The starting design is a 112-residue nanobody (VHH) modelled against a bacterial addiction module antidote protein of the HigA family.

Target sequence: MKMYNPPHPGEIIKGLWLDPMDITVTEAADAMGISRKTLSKIINGKGRVTPQIAVRLSITLGSSPESWLGHQAAWDLWQLEHNRPRINATPLAVSY

Starting nanobody: EVQLVESGGGLVQAGGSLRLSCVASGISIGNDIIAWYRQPPGNERDWVATIRESYTLYADSVKGRFTVSRDNAKNTLYLQMNSLEPEDTATYYCWDIDRNIWGQGTLVTVSS

Co-folded model of the target and the binder:
């Protein structure tokens, strides 16, 4: 399903977990076993939720690694469609 | 059998209000992350809001006008839409993100 302007995973982390629970970025990063800088980049929309980060988020905050990767995938696809570089790809001309 | 069913859509004049419902059956939605999305005619599904427990994030385009609330006793999520504009015309869907289940949608038409 194609989505328009989905939230970045960092917005989900900050808005639904950290801010309402008064958890600092430092505290969350420590619990995840990652640097504050790494988590801060993700929260500010400049870093990515990789599969390892997704697993760490699922352990520390909840949800599932698949759900966290889904947020990132939706955001990545939105960025490609709406801030688009030209994509140089064509369909294969085979039995279709 | 797991379902989400939206209702409350209809025709309303600009400036008006509507409240949509999303009723879950076969699951308890109290612990799930749920979103409202809307699909304008001929367009992609546009994010409206996401809720976890009592905490809600809103898209900028609806912030201050739309409010999500939950009634766990009725297993129901609500979307209160105020100060409606023609741009809010869309089919509104609820989505249980954790289970990847979508409702069938309810149509909201805002006339000028």
């Amino acid at each position: 399903m194609k989505m328009y302007n989905p939230p970045h995973p960092g917005e989900i982390i900050k808005g639904l977990w950290l801010d309402p629970m008064d958890i600092t970025v430092t505290e969350a990063a420590d619990a995840m076993g990652i640097s504050r800088k790494t988590l801060s980049k993700i929260i500010n929309g400049k870093g990515r939720v990789t599969p390892q980060i997704a697993v760490r988020l699922s352990i520390t905050l909840g949800s599932s690694p698949e759900s966290w990767l889904g947020h990132q995938a939706a955001w990545d696809l939105w960025q490609l469609e709406h801030n688009r570089p030209r994509i140089n790809a064509t369909p294969l001309a085979v039995s279709y | 059998e797991v379902q989400l069913v939206e209702s409350g859509g209809g025709l309303v004049q600009a400036g008006g209000s509507l409240r949509l419902s999303c009723v879950a059956s076969g699951i308890s939605i109290g612990n799930d992350i749920i979103a409202w999305y809307r699909q304008p005619p001929g367009n992609e599904r546009d994010w409206v809001a996401t809720i976890r427990e009592s905490y809600t994030l809103y898209a900028d385009s609806v912030k201050g006008r739309f409010t999500v609330s939950r009634d766990n006793a009725k297993n129901t999520l609500y979307l209160q839409m105020n100060s409606l504009e023609p741009e809010d015309t869309a089919t509104y869907y609820c989505w249980d993100i954790d289970r990847n289940i979508w409702g069938q949608g309810t149509l909201v038409t805002v006339s000028s």

Residues are numbered sequentially along each chain, not by an antibody scheme. All structures and effects described here come from computation, and none from experiment.

The nanobody meets the target with both its framework and its loops. Framework residues Tyr37, Glu44 to Trp47 and Trp102, together with Trp95 of CDR3, receive the target's N-terminal stretch from Met1 to Pro7. Ile33 of CDR1 and Thr50, Arg52, Tyr55 and Leu57 of CDR2 cover a largely hydrophobic helical patch between the target's Glu11 and Pro20. In CDR3, Ile97 rests against the target's His71, and Asp98 hydrogen-bonds to its Ser63.

Each step is compared with the baseline, the best design up to that point. Replacements are always in the binder and carry forward only if they improve on the baseline.

## Step 1: D98N

Carrying D98N, the binder is predicted to bind worse than the baseline. Asp98 hydrogen-bonds to the target's Ser63, whereas Asn98 only grazes it. The two side chains are nearly the same size, so the likely cost is the lost bond: a carboxylate is a stronger acceptor for a serine hydroxyl than an amide is.

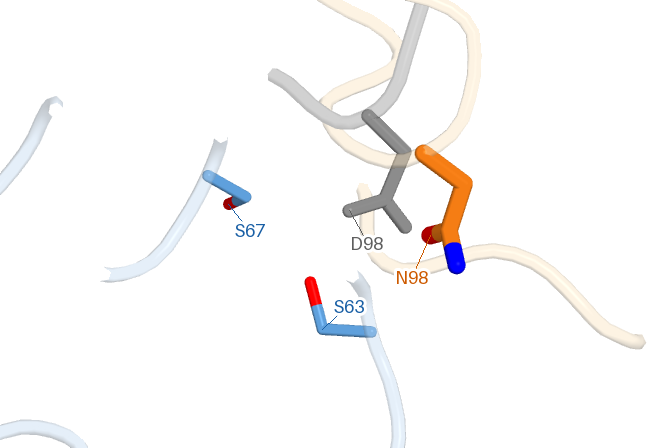
D98N near the target's Ser63 and Ser67, with the old side chain in gray, the new one in orange and target residues in blue. These views use one predicted model apiece and draw its polar contacts as dashes; a bond that most other predictions lack is treated as absent in the text.

## Step 2: Y55L

For the Y55L variant, the predicted strength of binding shrinks. Leucine lies against the target's Leu16 and Pro20, just as tyrosine does at this CDR2 position. The partners are unchanged, so the contacts do not explain the loss.

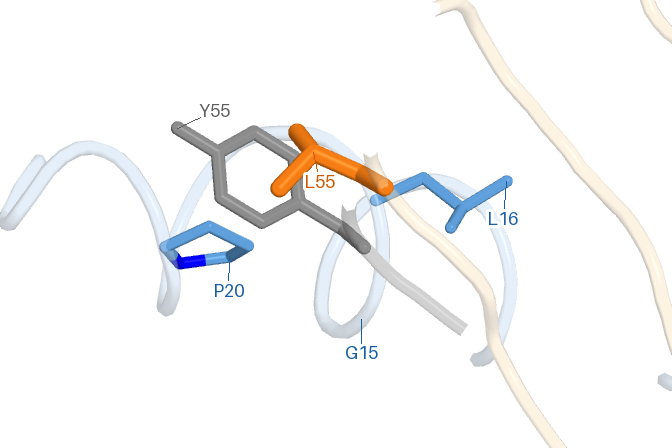
Y55L beside the target's Gly15, Leu16 and Pro20.

## Step 3: Y55D + L57Y

The binder is changed by Y55D + L57Y, and what follows in the model is impaired binding. Asp55 has no lasting contact with the target. Tyr57 reaches the target's Pro20, abandoning the site on Glu11, Ile12 and Leu16 that leucine occupies.

The whole pose shifts. The binder's Trp95 picks up the target's Pro7 and Ile12, and Arg45 gains a hydrogen bond to the backbone of Tyr4, but Tyr37 leaves the target's Met3 and Glu44 loses its salt bridge to Lys2. This step alone cannot divide the cost between the replacements.

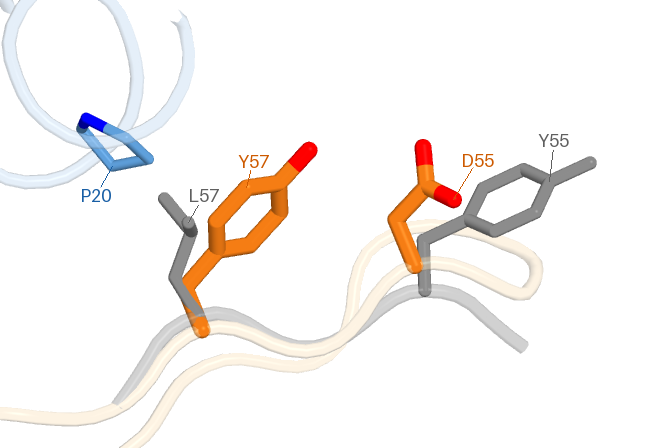
Y55D + L57Y near the target's Pro20, with the old binder laid onto the new pose.

## Step 4: T50F

When introduced into this binder, T50F has essentially no predicted effect on binding. Thr50 touches the target's Leu16, while the larger phenylalanine reaches Pro7 and Ile12 instead. Nearby, the binder's Trp47 gains a hydrogen bond to the backbone of the target's Asn5, while Arg45 loses its hold on Met1 and Lys2. The exchanges appear to cancel, and threonine stays.

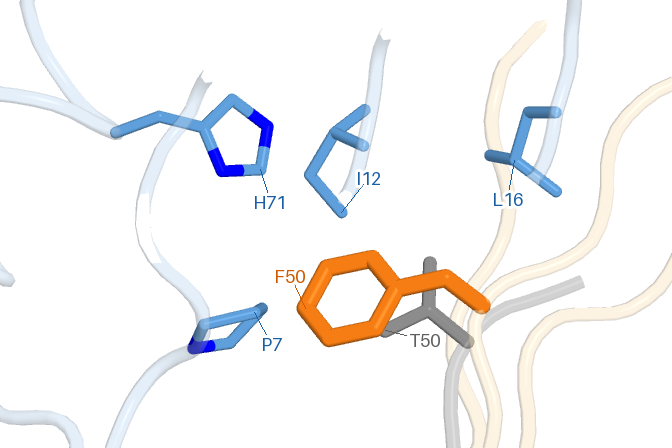
T50F among the target's Pro7, Ile12, Leu16 and His71.

## Step 5: Y55D

When Y55D is applied alone, binding should persist about unchanged. Aspartate gives up the target's Leu16 but still touches Pro20, so the tyrosine ring appears dispensable. This suggests that the loss in step 3 comes from L57Y, either by itself or in combination with Asp55.

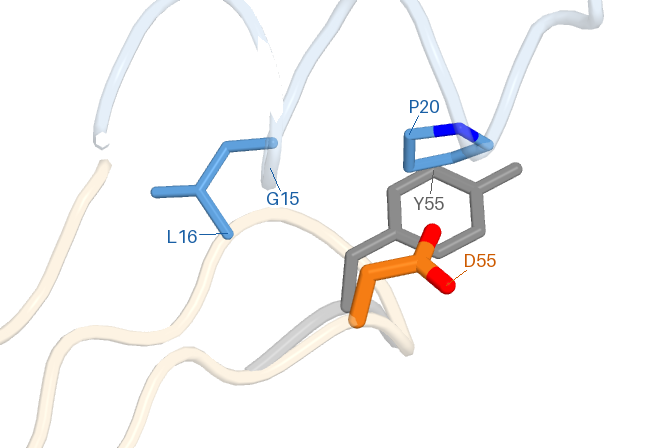
Y55D beside the target's Gly15, Leu16 and Pro20.

## Step 6: N31G + I34L

N31G + I34L probably improves binding, according to the model. Neither CDR1 position holds a steady contact with the target before or after, so contacts cannot account for the gain. Glycine allows more backbone conformations, and both replacements lie near the binder's Ile33, which does meet the target, so an effect on loop shape is plausible. Neither can be credited separately, and both enter the baseline.

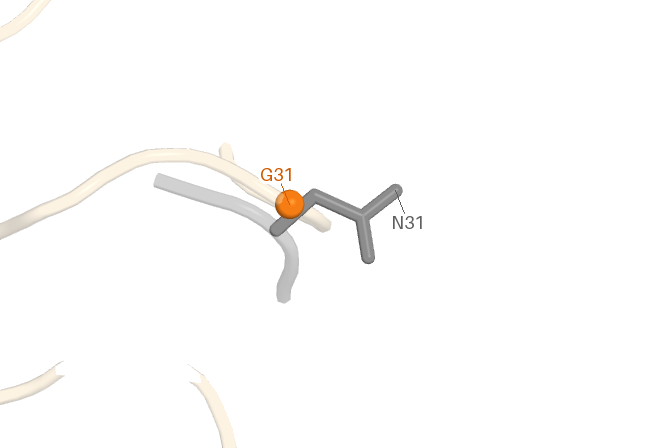
N31G, with no target residue close enough to be drawn.

## Step 7: R52M

Carrying R52M, the binder is predicted to bind far worse than the baseline. Arg52 in CDR2 lies against the target's Leu16 and Trp17 and hydrogen-bonds to the backbone of Leu16. With methionine, the model finds no reliable placement for the binder. Methionine is long and flexible like arginine but cannot donate a hydrogen bond, which suggests that packing alone is insufficient here.

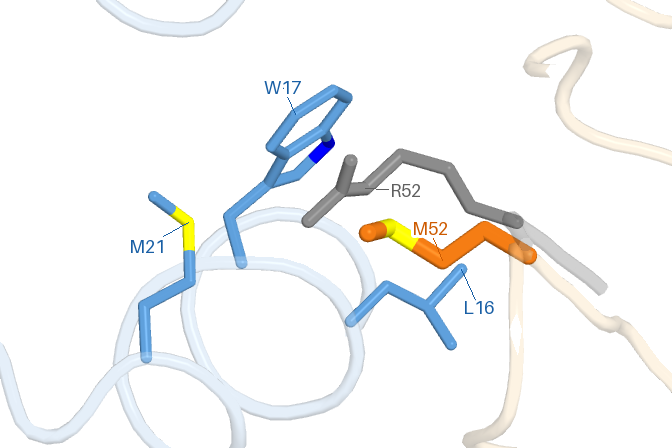
R52M near the target's Leu16, Trp17 and Met21.

## Step 8: R52W

For the R52W variant, the computed strength of binding shrinks sharply. The complex is too uncertain for new contacts to be read. Tryptophan has a hydrogen-bond donor, but it is fixed in a bulky ring that may be unable to approach the target's Leu16 backbone as arginine does.

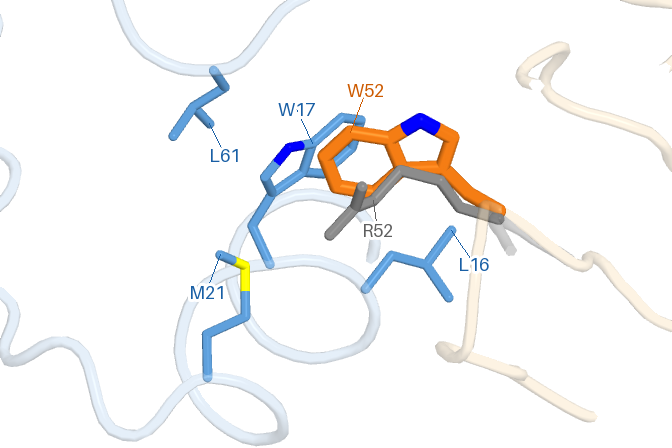
R52W laid onto the earlier design's pose, near the target's Leu16, Trp17, Met21 and Leu61.

## Step 9: L57Y + D98S

The binder is changed by L57Y + D98S, and the predicted result is severe impairment. No dependable pose emerges. The pair disturbs two separate sites: Leu57 on the target's Glu11, Ile12 and Leu16, and Asp98 on its Ser63. Steps 1 and 3 give reason to suspect each, and either or both may be responsible.

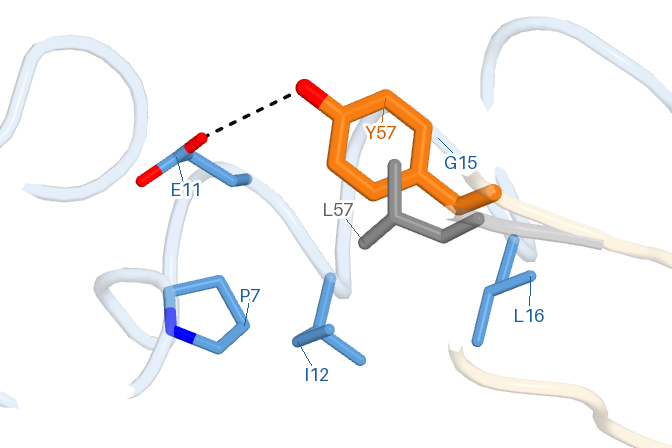
L57Y near the target's Pro7, Glu11, Ile12, Gly15 and Leu16.

## Step 10: R52V

When introduced into this binder, R52V greatly impairs predicted binding. Again the model cannot place the binder with confidence. Valine is short and has no side-chain donor for the target's Leu16 backbone. Hydrophobic side chains of very different sizes now give the same result, which points toward arginine's polar bond as the missing feature.

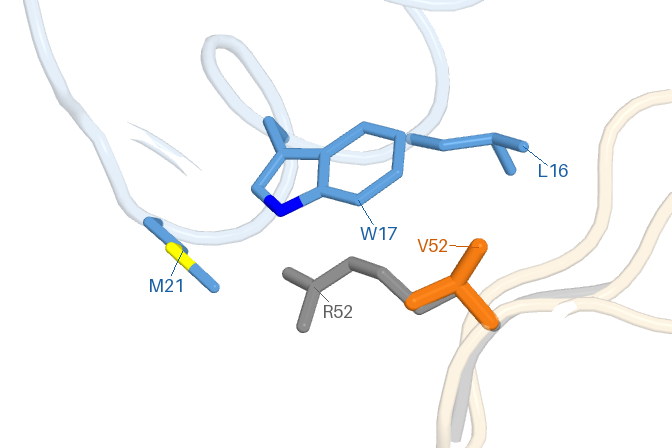
R52V near the target's Leu16, Trp17 and Met21.

## Step 11: I33L

When I33L is applied, predicted binding strengthens. Both isomers rest against the target's Trp17. Elsewhere, the binder's Asp98 settles against the target's Ser63, while Tyr55 slips off Leu16. Leucine branches farther from the backbone than isoleucine and may fit the tryptophan more comfortably, though the contacts explain the gain only in part. Leu33 joins the baseline.

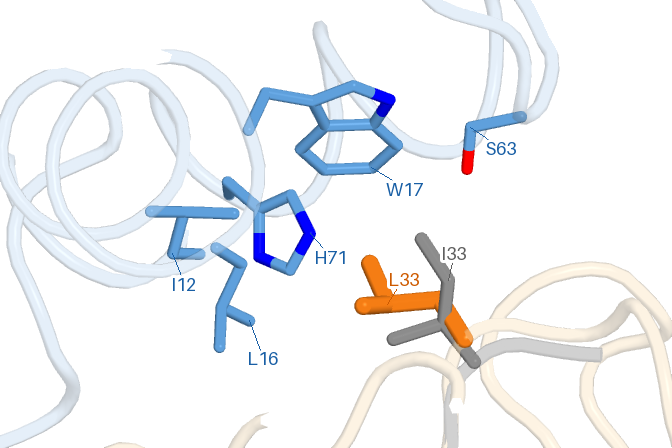
I33L among the target's Ile12, Leu16, Trp17, Ser63 and His71.

## Step 12: I97T

I97T probably improves binding, as modelled. In the baseline, Ile97 lies against the target's His71 and bonds to Ser67 through its own backbone. Threonine keeps the His71 contact and can use its hydroxyl to hydrogen-bond to Ser67.

The neighbors gain too: the binder's Leu33 now reaches the target's Ile12 and Ser63, and Asp98 bonds to the backbone of Ser64. A smaller, polar side chain seems to let CDR1 and CDR3 sit closer to this serine-rich surface. Thr97 is carried forward.

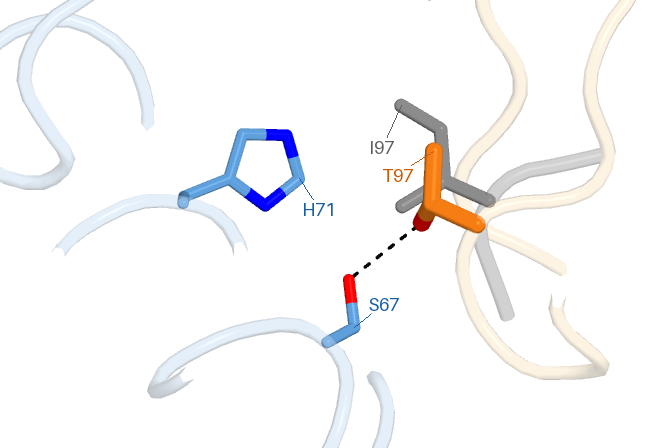
I97T beside the target's Ser67 and His71.

## Step 13: R52N

Carrying R52N, the binder is predicted to bind much like the baseline. Asparagine reproduces arginine's hydrogen bond to the target's Leu16 backbone and its packing on Leu16 and Trp17. The binder's Tyr55 gains the target's Met21, while Leu33 loses Ile12, and Asp46 and Trp47 lose contacts with Tyr4.

The baseline has changed since the other replacements at position 52, but the pattern suggests that a well-placed donor matters more than length or positive charge. Arginine stays.

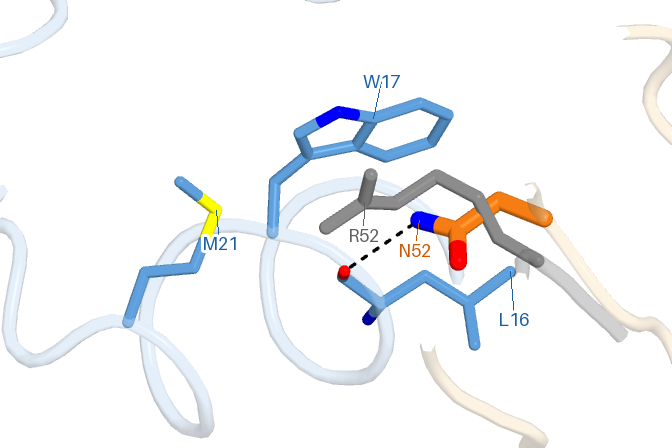
R52N near the target's Leu16, Trp17 and Met21.

## Step 14: I51V

For the I51V variant, the predicted strength of binding holds about steady. Either residue only brushes the target's Leu16, so removing a methyl group changes little at the interface. Isoleucine is retained.

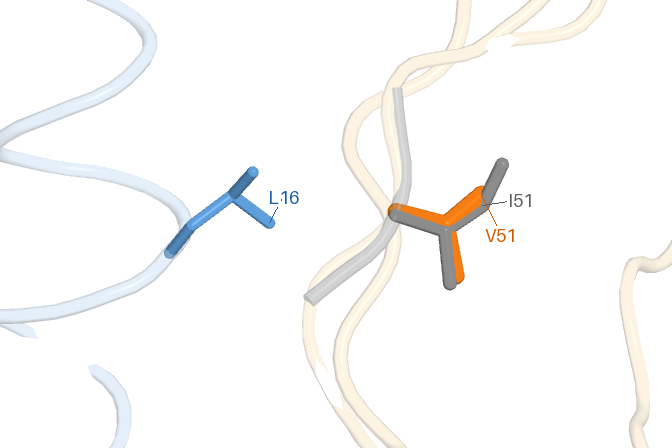
I51V near the target's Leu16.

## Step 15: T97D

The binder is changed by T97D, and what follows for computed binding is a large impairment. Locally the replacement looks attractive, since aspartate keeps the hydrogen bond to the target's Ser67 and adds one to His71. However, the binder's Leu33 loses the target's Ile12, Trp17 and Ser63, while Tyr55 regains Leu16.

A carboxylate is costly to bury, and this one sits next to the binder's Asp98, so it may unsettle the loops. The extra hydrogen bond apparently cannot repay the lost packing.

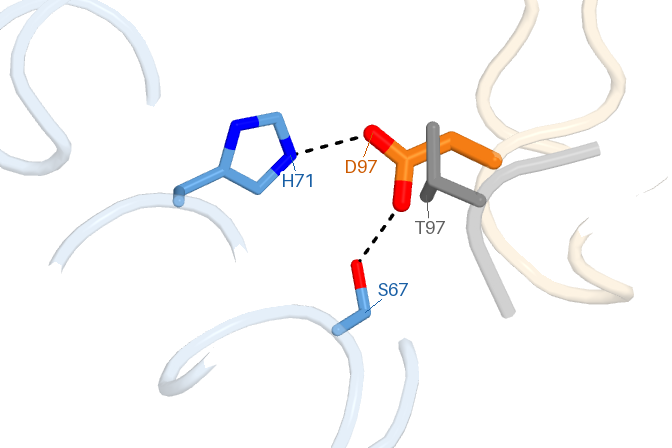
T97D beside the target's Ser67 and His71.

## Step 16: Y55M

When introduced into this binder, Y55M makes no appreciable difference to predicted binding. Methionine touches the target's Pro20 as tyrosine does, and tyrosine stays. With aspartate also tolerated, position 55 looks fairly permissive, although the loss with leucine remains unexplained.

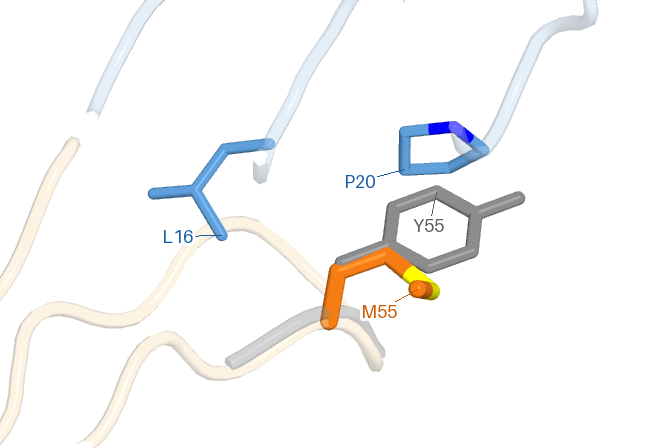
Y55M beside the target's Leu16 and Pro20.

## Step 17: D98T + N100D

When D98T + N100D is applied, binding should stay about the same. Asp98 by now hydrogen-bonds to the target's Ser63 and Ser64. Threonine keeps the Ser63 bond and reaches Ser64 through its own backbone, while the binder's Leu33 loses Ser63. Position 100 has no steady target contact with either residue.

Unlike Asn98, Thr98 preserves the bond to Ser63, which may be why it is tolerated, though compensation by Asp100 cannot be excluded. The pair is not kept.

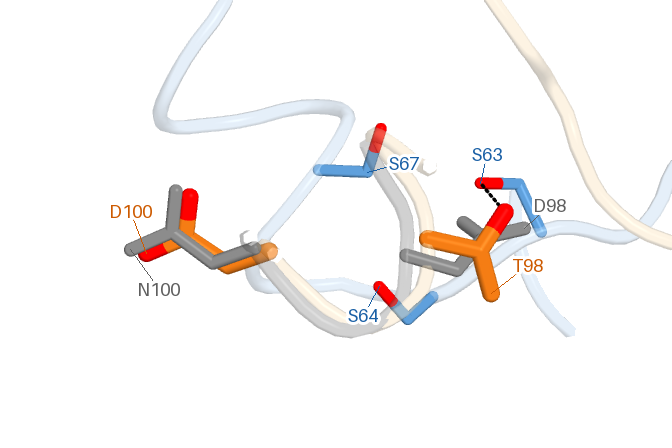
D98T + N100D near the target's Ser63, Ser64 and Ser67.

## Step 18: T97L

T97L probably impairs binding, and the predicted loss is large. Leucine still lies against the target's His71 but makes no hydrogen bond to Ser67. The binder's Leu33 also loses the target's Ile12 and Ser63, and Trp47 loses its backbone bond to Tyr4. Taken with isoleucine and aspartate, this suggests that the site suits a side chain that is small, polar and uncharged.

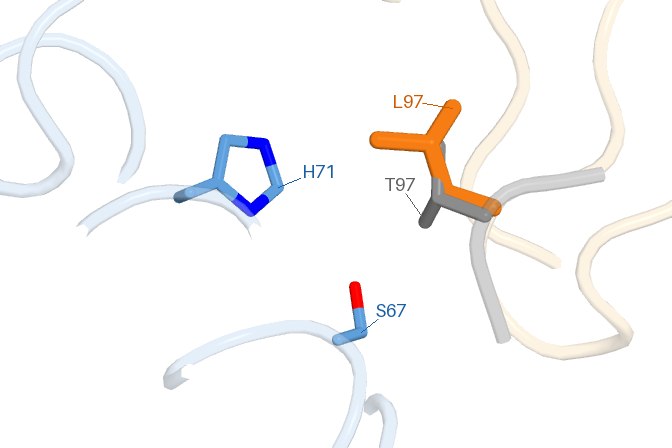
T97L beside the target's Ser67 and His71.

## The resulting design

The best design is the baseline from step 12, carrying N31G + I33L + I34L + I97T. It is predicted to bind far better than the start, and its interface is modelled with confidence.

Final sequence: EVQLVESGGGLVQAGGSLRLSCVASGISIGGDLLAWYRQPPGNERDWVATIRESYTLYADSVKGRFTVSRDNAKNTLYLQMNSLEPEDTATYYCWDTDRNIWGQGTLVTVSS

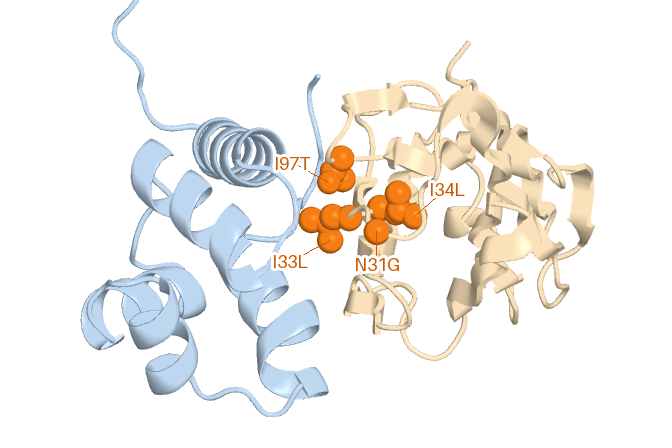
The whole final complex, with the target in pale blue, the binder in pale orange and side chains that differ from the start as orange spheres.

## What the target wants

On the target's helical patch, the predictions favor hydrophobic packing anchored by a polar bond. Binder position 52 does best with a donor that reaches the Leu16 backbone, either arginine or asparagine. Leucine is preferred to isoleucine at 33, against the target's Trp17 and Ile12. Leu57 is worth keeping over the target's Glu11, Ile12 and Leu16, and Gly31 and Leu34 are favored as a pair.

On the target's serine-rich surface, the predictions favor compact hydrogen-bonding side chains: threonine at binder position 97 for Ser67 and His71, and aspartate at 98 for Ser63 and Ser64, with threonine a possible alternative. The binder's Tyr37, Glu44 to Trp47, Trp95 and Trp102 hold the target's N-terminal stretch, but they were never varied, so their preferences are unknown. Positions 50, 51 and 55 allow some latitude, with no predicted gain.

The replacements to avoid are methionine, tryptophan or valine at 52, aspartate or leucine at 97, asparagine at 98 and leucine at 55. Tyrosine at 57 is also suspect, though it was tried only in pairs. At position 97 especially, the predictions favor a side chain that makes its own hydrogen bond while leaving the binder's Leu33 packed against the target.